Designing a minibinder against a nucleotidyltransferase domain-containing protein

Target sequence: MTRDIQPLLRKIVEILVTEYQPERIILFGSRAYGESDRTSDIDLLILKETDKSFPKRWAEVCELTAEIVGTIPFSPLVITPAELEKRCAKGDQFFEEILTRGKVLYARRG

Starting binder sequence: QPSRKEIKRRALSALAKVMIDIMELIKEILGEDGGYSFFQLHKLASGVYAAYKRLLEKLLEEEQ

This is the structural model for those sequences.
């Protein structure tokens, strides 16, 4: 059952790459760390240059993906490269865990 | 009459706007970044959004 999430993840990534154009998408949380079930959140860290506030970034991604995601809990966390760098410089364990244990689903070529 | 799909879209858009306002207010209260607390707020908002989607689908499907 948990293997069935991979097609959904691919569709989410495709929509985001097409419609949002992020720098990177990283799956984290229980689905990345091997502790998930059918009701577990899909937790995504989305690296994107933007001047919008955190709530507006969240809402935009939720609206873009709403039809594909359906009723599965989906928790997008959108952060800019500068914000991520600042958090890592402070030793933020939350972001450090994502970067070390997370599964990179997409990275834009430089 | 708008379609069922359009009604769902408009309802979800309305919820997203409300959640933006709530999250902005809580961010002002918690301070600059919130750290874990702000991520927990994002997860809560996402959970509400998902539950609302489930309710909408059920209500619209049960209407004649």
């Amino acid at each position: 059952m948990t293997r069935d999430i991979q097609p959904l993840l691919r569709k989410i990534v495709e929509i985001l790459v097409t419609e949002y154009q992020p720098e990177r998408i990283i799956l984290f949380g229980s689905r990345a760390y091997g502790e998930s079930d059918r009701t577990s959140d899909i937790d995504l860290l989305i690296l994107k240059e933007t001047d919008k506030s955190f709530p507006k970034r969240w809402a935009e991604v939720c609206e873009l993906t709403a039809e594909i995601v359906g009723t599965i809990p989906f928790s997008p966390l959108v952060i800019t490269p500068a914000e991520l760098e600042k958090r890592c410089a402070k030793g933020d364990q939350f972001f450090e865990e994502i970067l070390t244990r997370g599964k990179v689903l997409y990275a834009r070529r430089g | 009459q708008p379609s069922r799909k359009e009604i769902k879209r408009r309802a979800l858009s309305a919820l997203a706007k409300v959640m933006i306002d709530i999250m902005e207010l809580i961010k002002e209260i918690l301070g600059e970044d919130g750290g874990y607390s702000f991520f927990q707020l994002h997860k809560l908002a996402s959970g509400v959004y998902a539950a609302y989607k489930r309710l909408l689908e059920k209500l619209l499907e049960e209407e004649q």

All structures and outcomes here were computed, and none was measured in an experiment.

Trial 1 made three mutations in the binder: Ala16Val, Glu24Phe and Ser46Asn. Ala16 had grazed the target's Trp58, Ala59 and Glu63, while Glu24 had hydrogen-bonded to target Ser53 and rested on Pro55. Ser46 had lain against target Ser75 and hydrogen-bonded to Trp58 and the Phe74 backbone. Together, the mutations reduced predicted binding, so the starting design stayed the current lead. The mutant could not be placed reliably on the target. Disrupted hydrogen bonds were a possible cause, but no single mutation could be blamed.

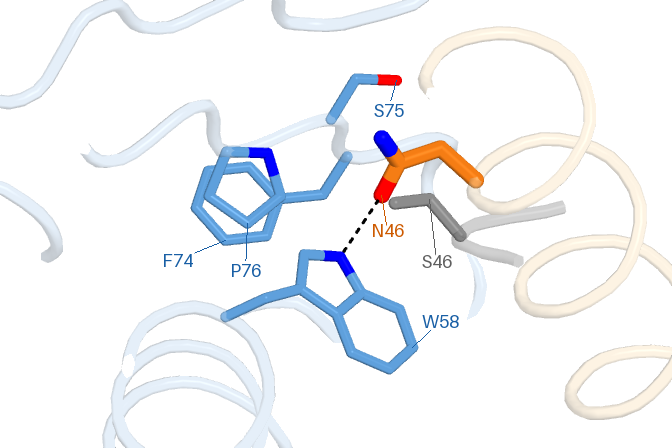
Ser46Asn near target Trp58, Phe74, Ser75 and Pro76, with the old side chain gray, the new one orange and the target's residues blue. Only one of the repeated predictions is pictured each time, with dashes for its possible hydrogen bonds; the discussion ignores those that don't recur across predictions.

Trial 2 combined Ala45Gln, Tyr49Lys and Arg54Lys. The binder's Ala45 had touched target Trp58, its Tyr49 had covered Trp58 and Cys62, and its Arg54 had met Thr71, hydrogen-bonding to that residue's backbone. The modelled interface was plausibly less stable, and the mutations were dropped. The binding geometry was again uncertain, though polar side chains at 45 and 49 may have been poor partners for the tryptophan ring.

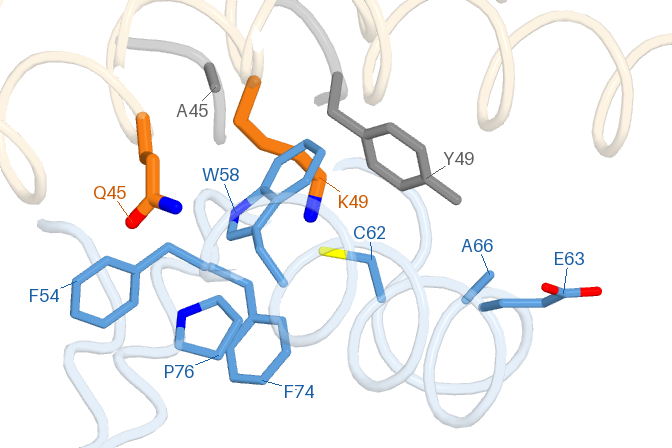
Tyr49Lys and Ala45Gln near target Phe54, Trp58 and Cys62.

Trial 3 brought Glu24Arg, Ala45Leu and Ser46Asp to the binder, replacing the glutamate bonded to target Ser53 and the two small residues beside target Trp58. Carrying these, the binder was greatly impaired in predicted binding relative to the current lead, and it was discarded. No trustworthy arrangement of the complex emerged. Leucine may have crowded the tryptophan, or aspartate may have buried an unpaired charge.

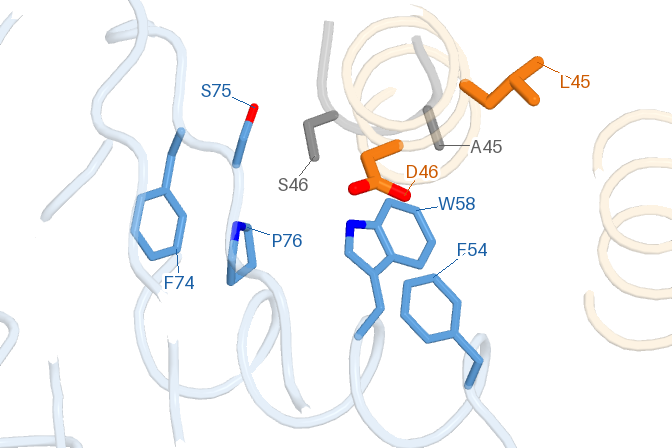
Ser46Asp and Ala45Leu near target Trp58, Phe74 and Ser75.

Trial 4 tested His42Thr alone, on the binder's second helix, where histidine had contacted target Phe54, Trp58 and Leu77. The mutation was predicted to be strongly beneficial for binding, and this design became the current lead. Thr42 settled against target Ser75, Pro76 and Leu77. Binder Met23 now reached target Phe54, although binder Arg54 lost its hydrogen bond to Thr71. The smaller side chain probably fitted the target's strand better and let neighboring residues close in.

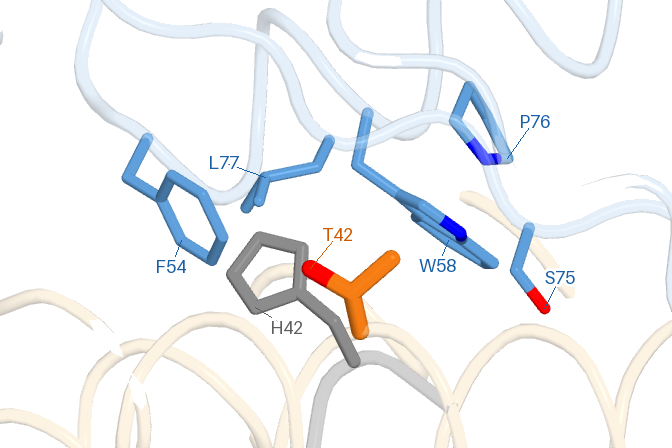
His42Thr among target Phe54, Trp58, Ser75, Pro76 and Leu77.

Trial 5 introduced Ala16Leu, Phe39Tyr and Tyr49Phe. In the current lead, Ala16 had touched target Glu63, Phe39 had sat among target Phe28, Asp43, Leu77 and Phe94, and Tyr49 had covered target Trp58 and Cys62. The set boosted predicted binding, and all three were carried forward. Leu16 extended to target Trp58 and Ala59, Phe49 added Ala66, and Tyr39 kept the old neighbors apart from Asp43. Fuller hydrophobic coverage of the target helix was a likely reason, but the credit could not be divided.

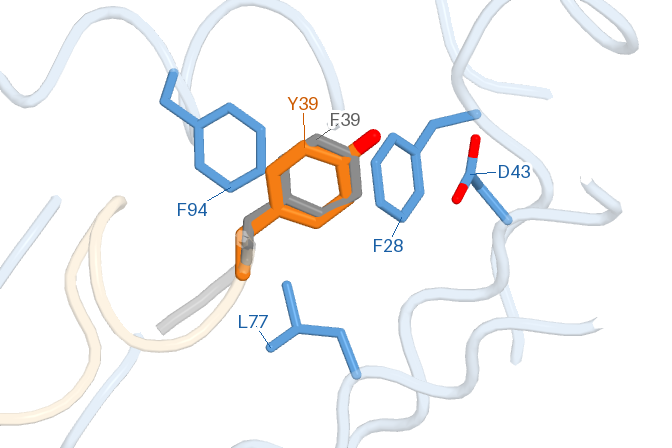
Phe39Tyr among target Phe28, Asp43, Leu77 and Phe94.

Trial 6 combined Met23Leu, Glu24Tyr and Lys53Gln. The binder's Met23 had spanned target Phe54, Pro55 and Trp58. Its Glu24 had bonded to Ser53 beside Pro55, and its Lys53 had lain along Gly70, bonding to the backbone. The predicted interface was plausibly much less stable, so the current lead stood. Leu23 no longer reached target Phe54, Tyr24 lacked the Ser53 bond, and Gln53 kept only the hydrogen bond to Gly70. Binder Lys27 and Thr42 also lost touch with target Pro55 and Ser75, respectively. These losses may have added up to a looser fit.

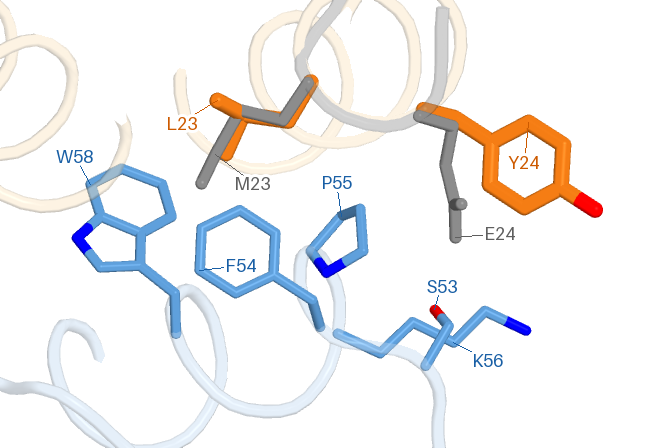
Met23Leu and Glu24Tyr near target Ser53, Phe54, Pro55 and Trp58.

Trial 7 placed Asp33Pro in the binder's loop, where aspartate had only brushed target Lys86 and Arg87. Relative to the current lead, the binder was about unchanged in predicted binding, and the proline was not kept. Pro33 skimmed target Glu83 and Arg87, binder Glu32 formed salt bridges to target Lys86 and Lys90, and binder Tyr39 hydrogen-bonded to target Asp43. Salt bridges at an exposed edge compete with water, which may explain why they added so little.

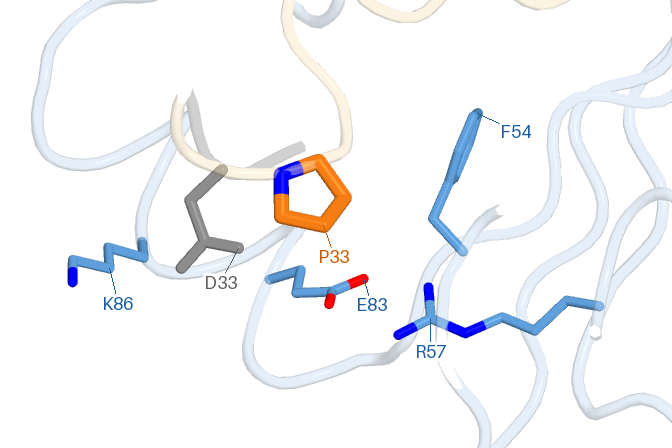
Asp33Pro near target Phe54, Arg57, Glu83 and Lys86.

Trial 8 tested Arg54Lys by itself, at a binder position that had leaned on target Thr71. It was predicted to be roughly neutral for binding and was left out. Lysine preserved both the contact and the charge. This suggested that the other two mutations were behind the decline in trial 2, although the parent design had differed.

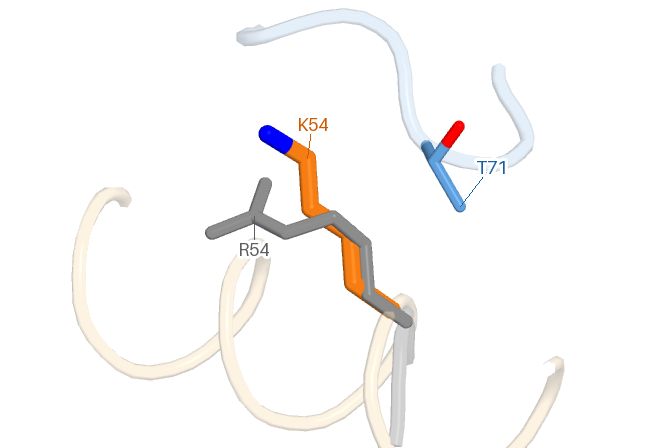
Arg54Lys beside target Thr71.

Trial 9 made Leu12Lys, Leu16Tyr and Leu41Tyr. The binder's Leu12 and Leu41 had been in faint contact with target Ala66 and Phe54, respectively, while Leu16 had nestled against Trp58, Ala59 and Glu63. The combination sharply reduced predicted binding and was rejected. Lys12 stayed marginal, and Tyr41 found no lasting partner. Tyr16 exchanged target Ala59 for Cys62 and bonded to its backbone, and binder Tyr39 and Arg54 gained hydrogen bonds too. However, binder Met23, Lys27 and Phe49 lost contact with target Phe54, Pro55 and Cys62, respectively. The bulky ring at 16 may have displaced packing that mattered more than the new bonds.

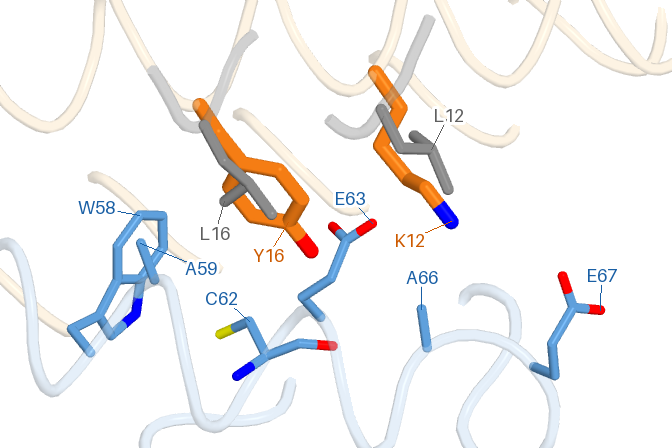
Leu16Tyr and Leu12Lys near target Trp58, Ala59, Cys62, Glu63 and Ala66.

Trial 10 tested Met23Ser, changing the binder residue that had bridged target Phe54, Pro55 and Trp58. The modelled interface was plausibly far less stable, and methionine was retained. Ser23 reached only Pro55, and a new contact between binder Lys43 and target Asp41 did not compensate. Since leucine had also fallen short of Phe54, the site seemed to need methionine's length and flexibility as well as its hydrophobicity.

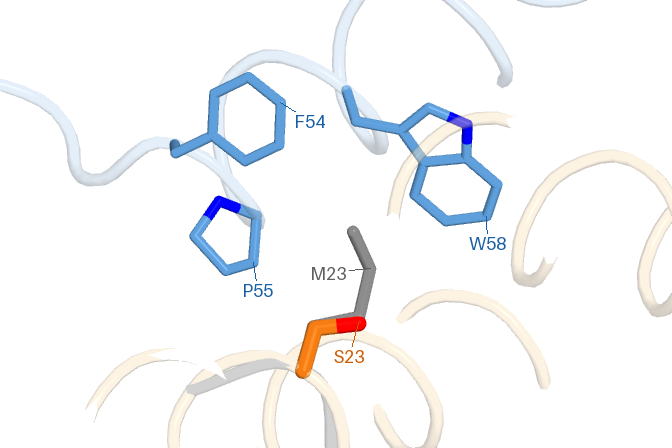
Met23Ser beside target Phe54, Pro55 and Trp58.

Trial 11 reversed a charge with Arg54Asp, at the binder residue adjoining target Thr71. Carrying it, the binder was essentially unchanged in predicted binding, and the current lead remained. Asp54 still touched Thr71, while binder Tyr39 gained contact with target Asp43 and binder Lys53 lost its packing against Gly70. Charge apparently mattered little at position 54.

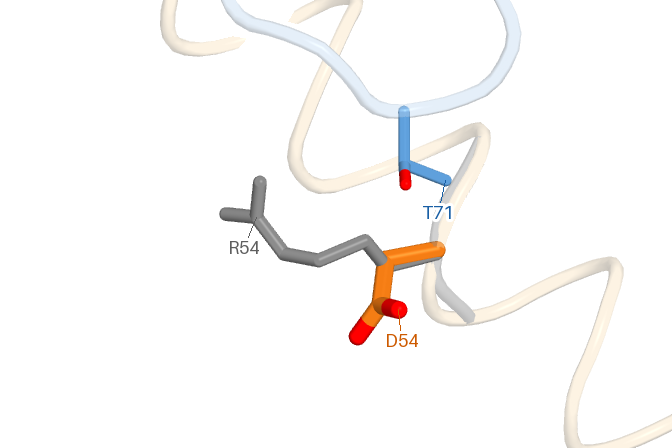
Arg54Asp beside target Thr71.

Trial 12 made Phe38Leu, where the binder's ring had rested against target Phe54. The mutation was predicted to be beneficial for binding and joined the current lead. Leu38 kept that contact, and binder Lys27 shifted from target Pro55 to Phe54. The backbone of binder Gly35 hydrogen-bonded to target Asp92, while binder Tyr39 bonded to Asp43 and left Leu77. A smaller hydrophobic residue may have allowed this end of the helix to seat more snugly.

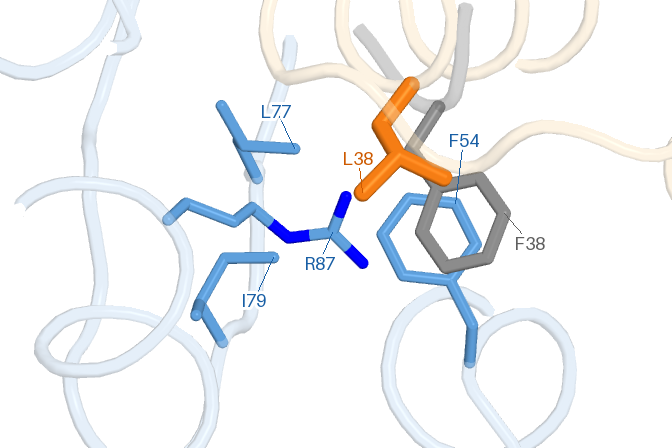
Phe38Leu near target Phe54, Leu77, Ile79 and Arg87.

Trial 13 combined Ile20Leu, Ala45Leu and Arg54Tyr. The binder's Ile20 had fitted against target Pro55, Lys56 and Ala59, its Ala45 against Trp58, and its Arg54 against Thr71. These mutations greatly reduced predicted binding, and none was adopted. Leu20 lost target Ala59, while Leu45 and Tyr54 kept their partners. Binder Leu41, Phe49 and Lys53 lost packing with target Phe54, Trp58 and Gly70, respectively. Leucine at 45 could have wedged the helix away, consistent with trials 2 and 3, but it was never tested alone.

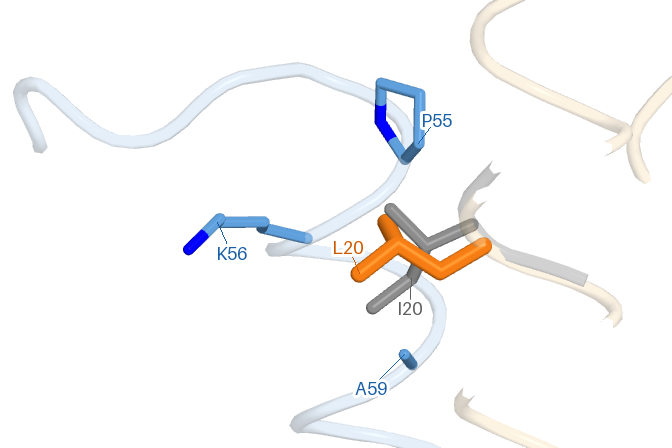
Ile20Leu beside target Pro55, Lys56 and Ala59.

Trial 14 introduced Tyr36Trp, Leu38Asp and Ser46Met. The binder's Tyr36 had touched target Phe94 and its Leu38 target Phe54, while Ser46 had lain by Ser75 and bonded to Trp58 and the Phe74 backbone. The predicted interface was plausibly much less stable, and the set was discarded. Trp36 and Asp38 kept their partners, but Met46 merely touched Phe74. Binder Gly35 lost its bond to target Asp92, and binder Phe49 and Lys53 lost some packing. New contacts, including a salt bridge from binder Asp33 to target Arg87, did not compensate. Losing serine's hydrogen bonds and setting a charge against an aromatic ring were both likely costs.

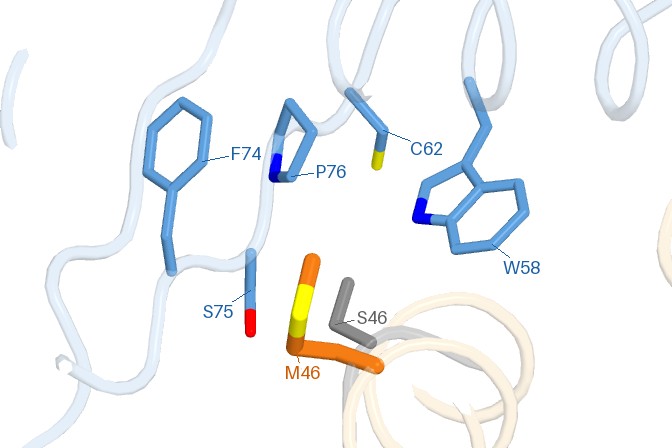
Ser46Met near target Trp58, Phe74 and Ser75.

Trial 15 tested Arg10Ala on the binder's first helix, where arginine had made no persistent contact with the target. The binder was about unchanged in predicted binding, and the mutation was not kept. Ala10 also stayed clear of the target, probably explaining the result, although binder Asp33 gained a salt bridge to target Arg87.

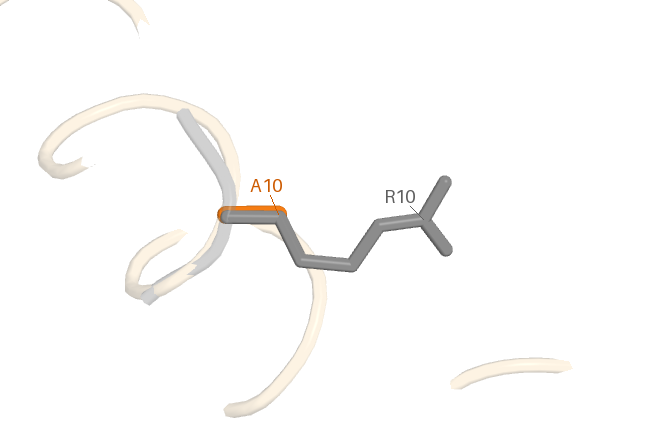
Arg10Ala, with no target residue close enough to be drawn.

Trial 16 made Lys53Arg, where the binder's lysine had lain along target Gly70 and bonded to its backbone. The mutation was predicted to be roughly neutral for binding, so lysine stayed. Arg53 bonded to the backbones of target Gly70 and Ile72 but lost the packing contact, perhaps an even trade.

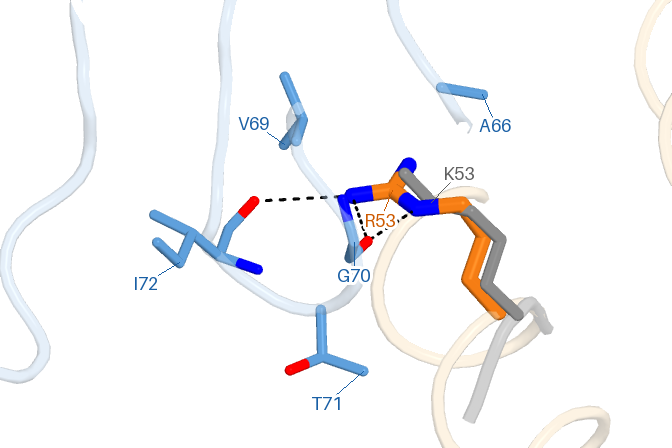
Lys53Arg near target Val69, Gly70, Thr71 and Ile72.

Trial 17 tested Tyr36Met, at a binder position that had rested on target Phe94. It left predicted binding about as it was and was not carried forward. Met36 kept the contact, suggesting that an aromatic ring was not essential there.

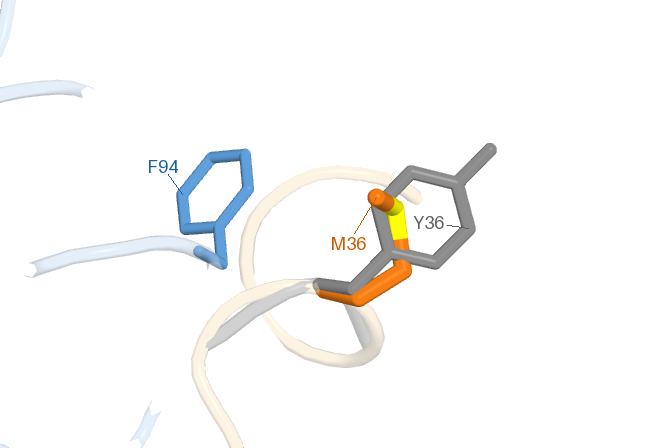
Tyr36Met beside target Phe94.

The best design overall came from trial 12. It carried Ala16Leu, Phe38Leu, Phe39Tyr, His42Thr and Tyr49Phe, had a confidently modelled interface, and was predicted to bind far better than the starting design.

Final binder sequence: QPSRKEIKRRALSALLKVMIDIMELIKEILGEDGGYSLYQLTKLASGVFAAYKRLLEKLLEEEQ

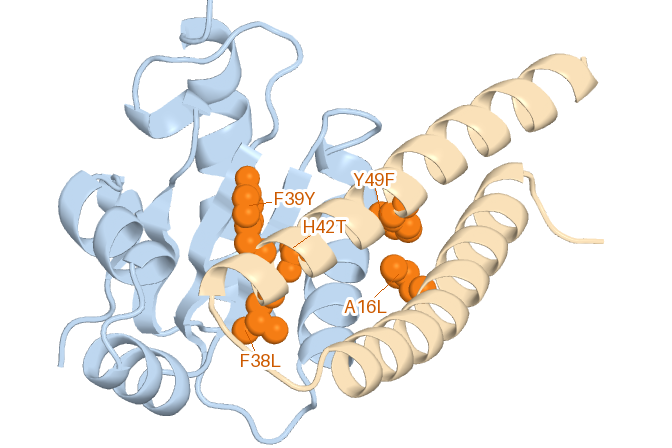
The whole final complex, with the target pale blue, the binder pale orange and the side chains that differ from the start shown as orange spheres.

The predictions favored well-fitted hydrophobic coverage of the target helix around Phe54, Pro55 and Trp58. On the binder, that meant a long, flexible methionine at 23 and leucine rather than phenylalanine at 38, supported by Leu16, Met19, Ile20 and Phe49. Against the target's strand and Trp58 they favored small side chains: threonine at 42 most clearly, and probably alanine at 45 and a hydrogen-bonding serine at 46. Binder Tyr39 sat by target Phe28 and Phe94 and bonded to Asp43, while binder Glu24, Lys43 and Lys53 supplied polar links to target Ser53, Asp41 and Gly70.

Binder positions 10, 33, 36, 53 and 54 tolerated the single mutations tried. The clearest thing to avoid was a short polar residue at 23. The predictions also disfavored larger residues at 45 and 46, tyrosine at 16, replacement of Glu24, and charge at 38 or 49, though that evidence came only from combined mutations. Extra hydrogen bonds and peripheral salt bridges did not make up for lost central packing.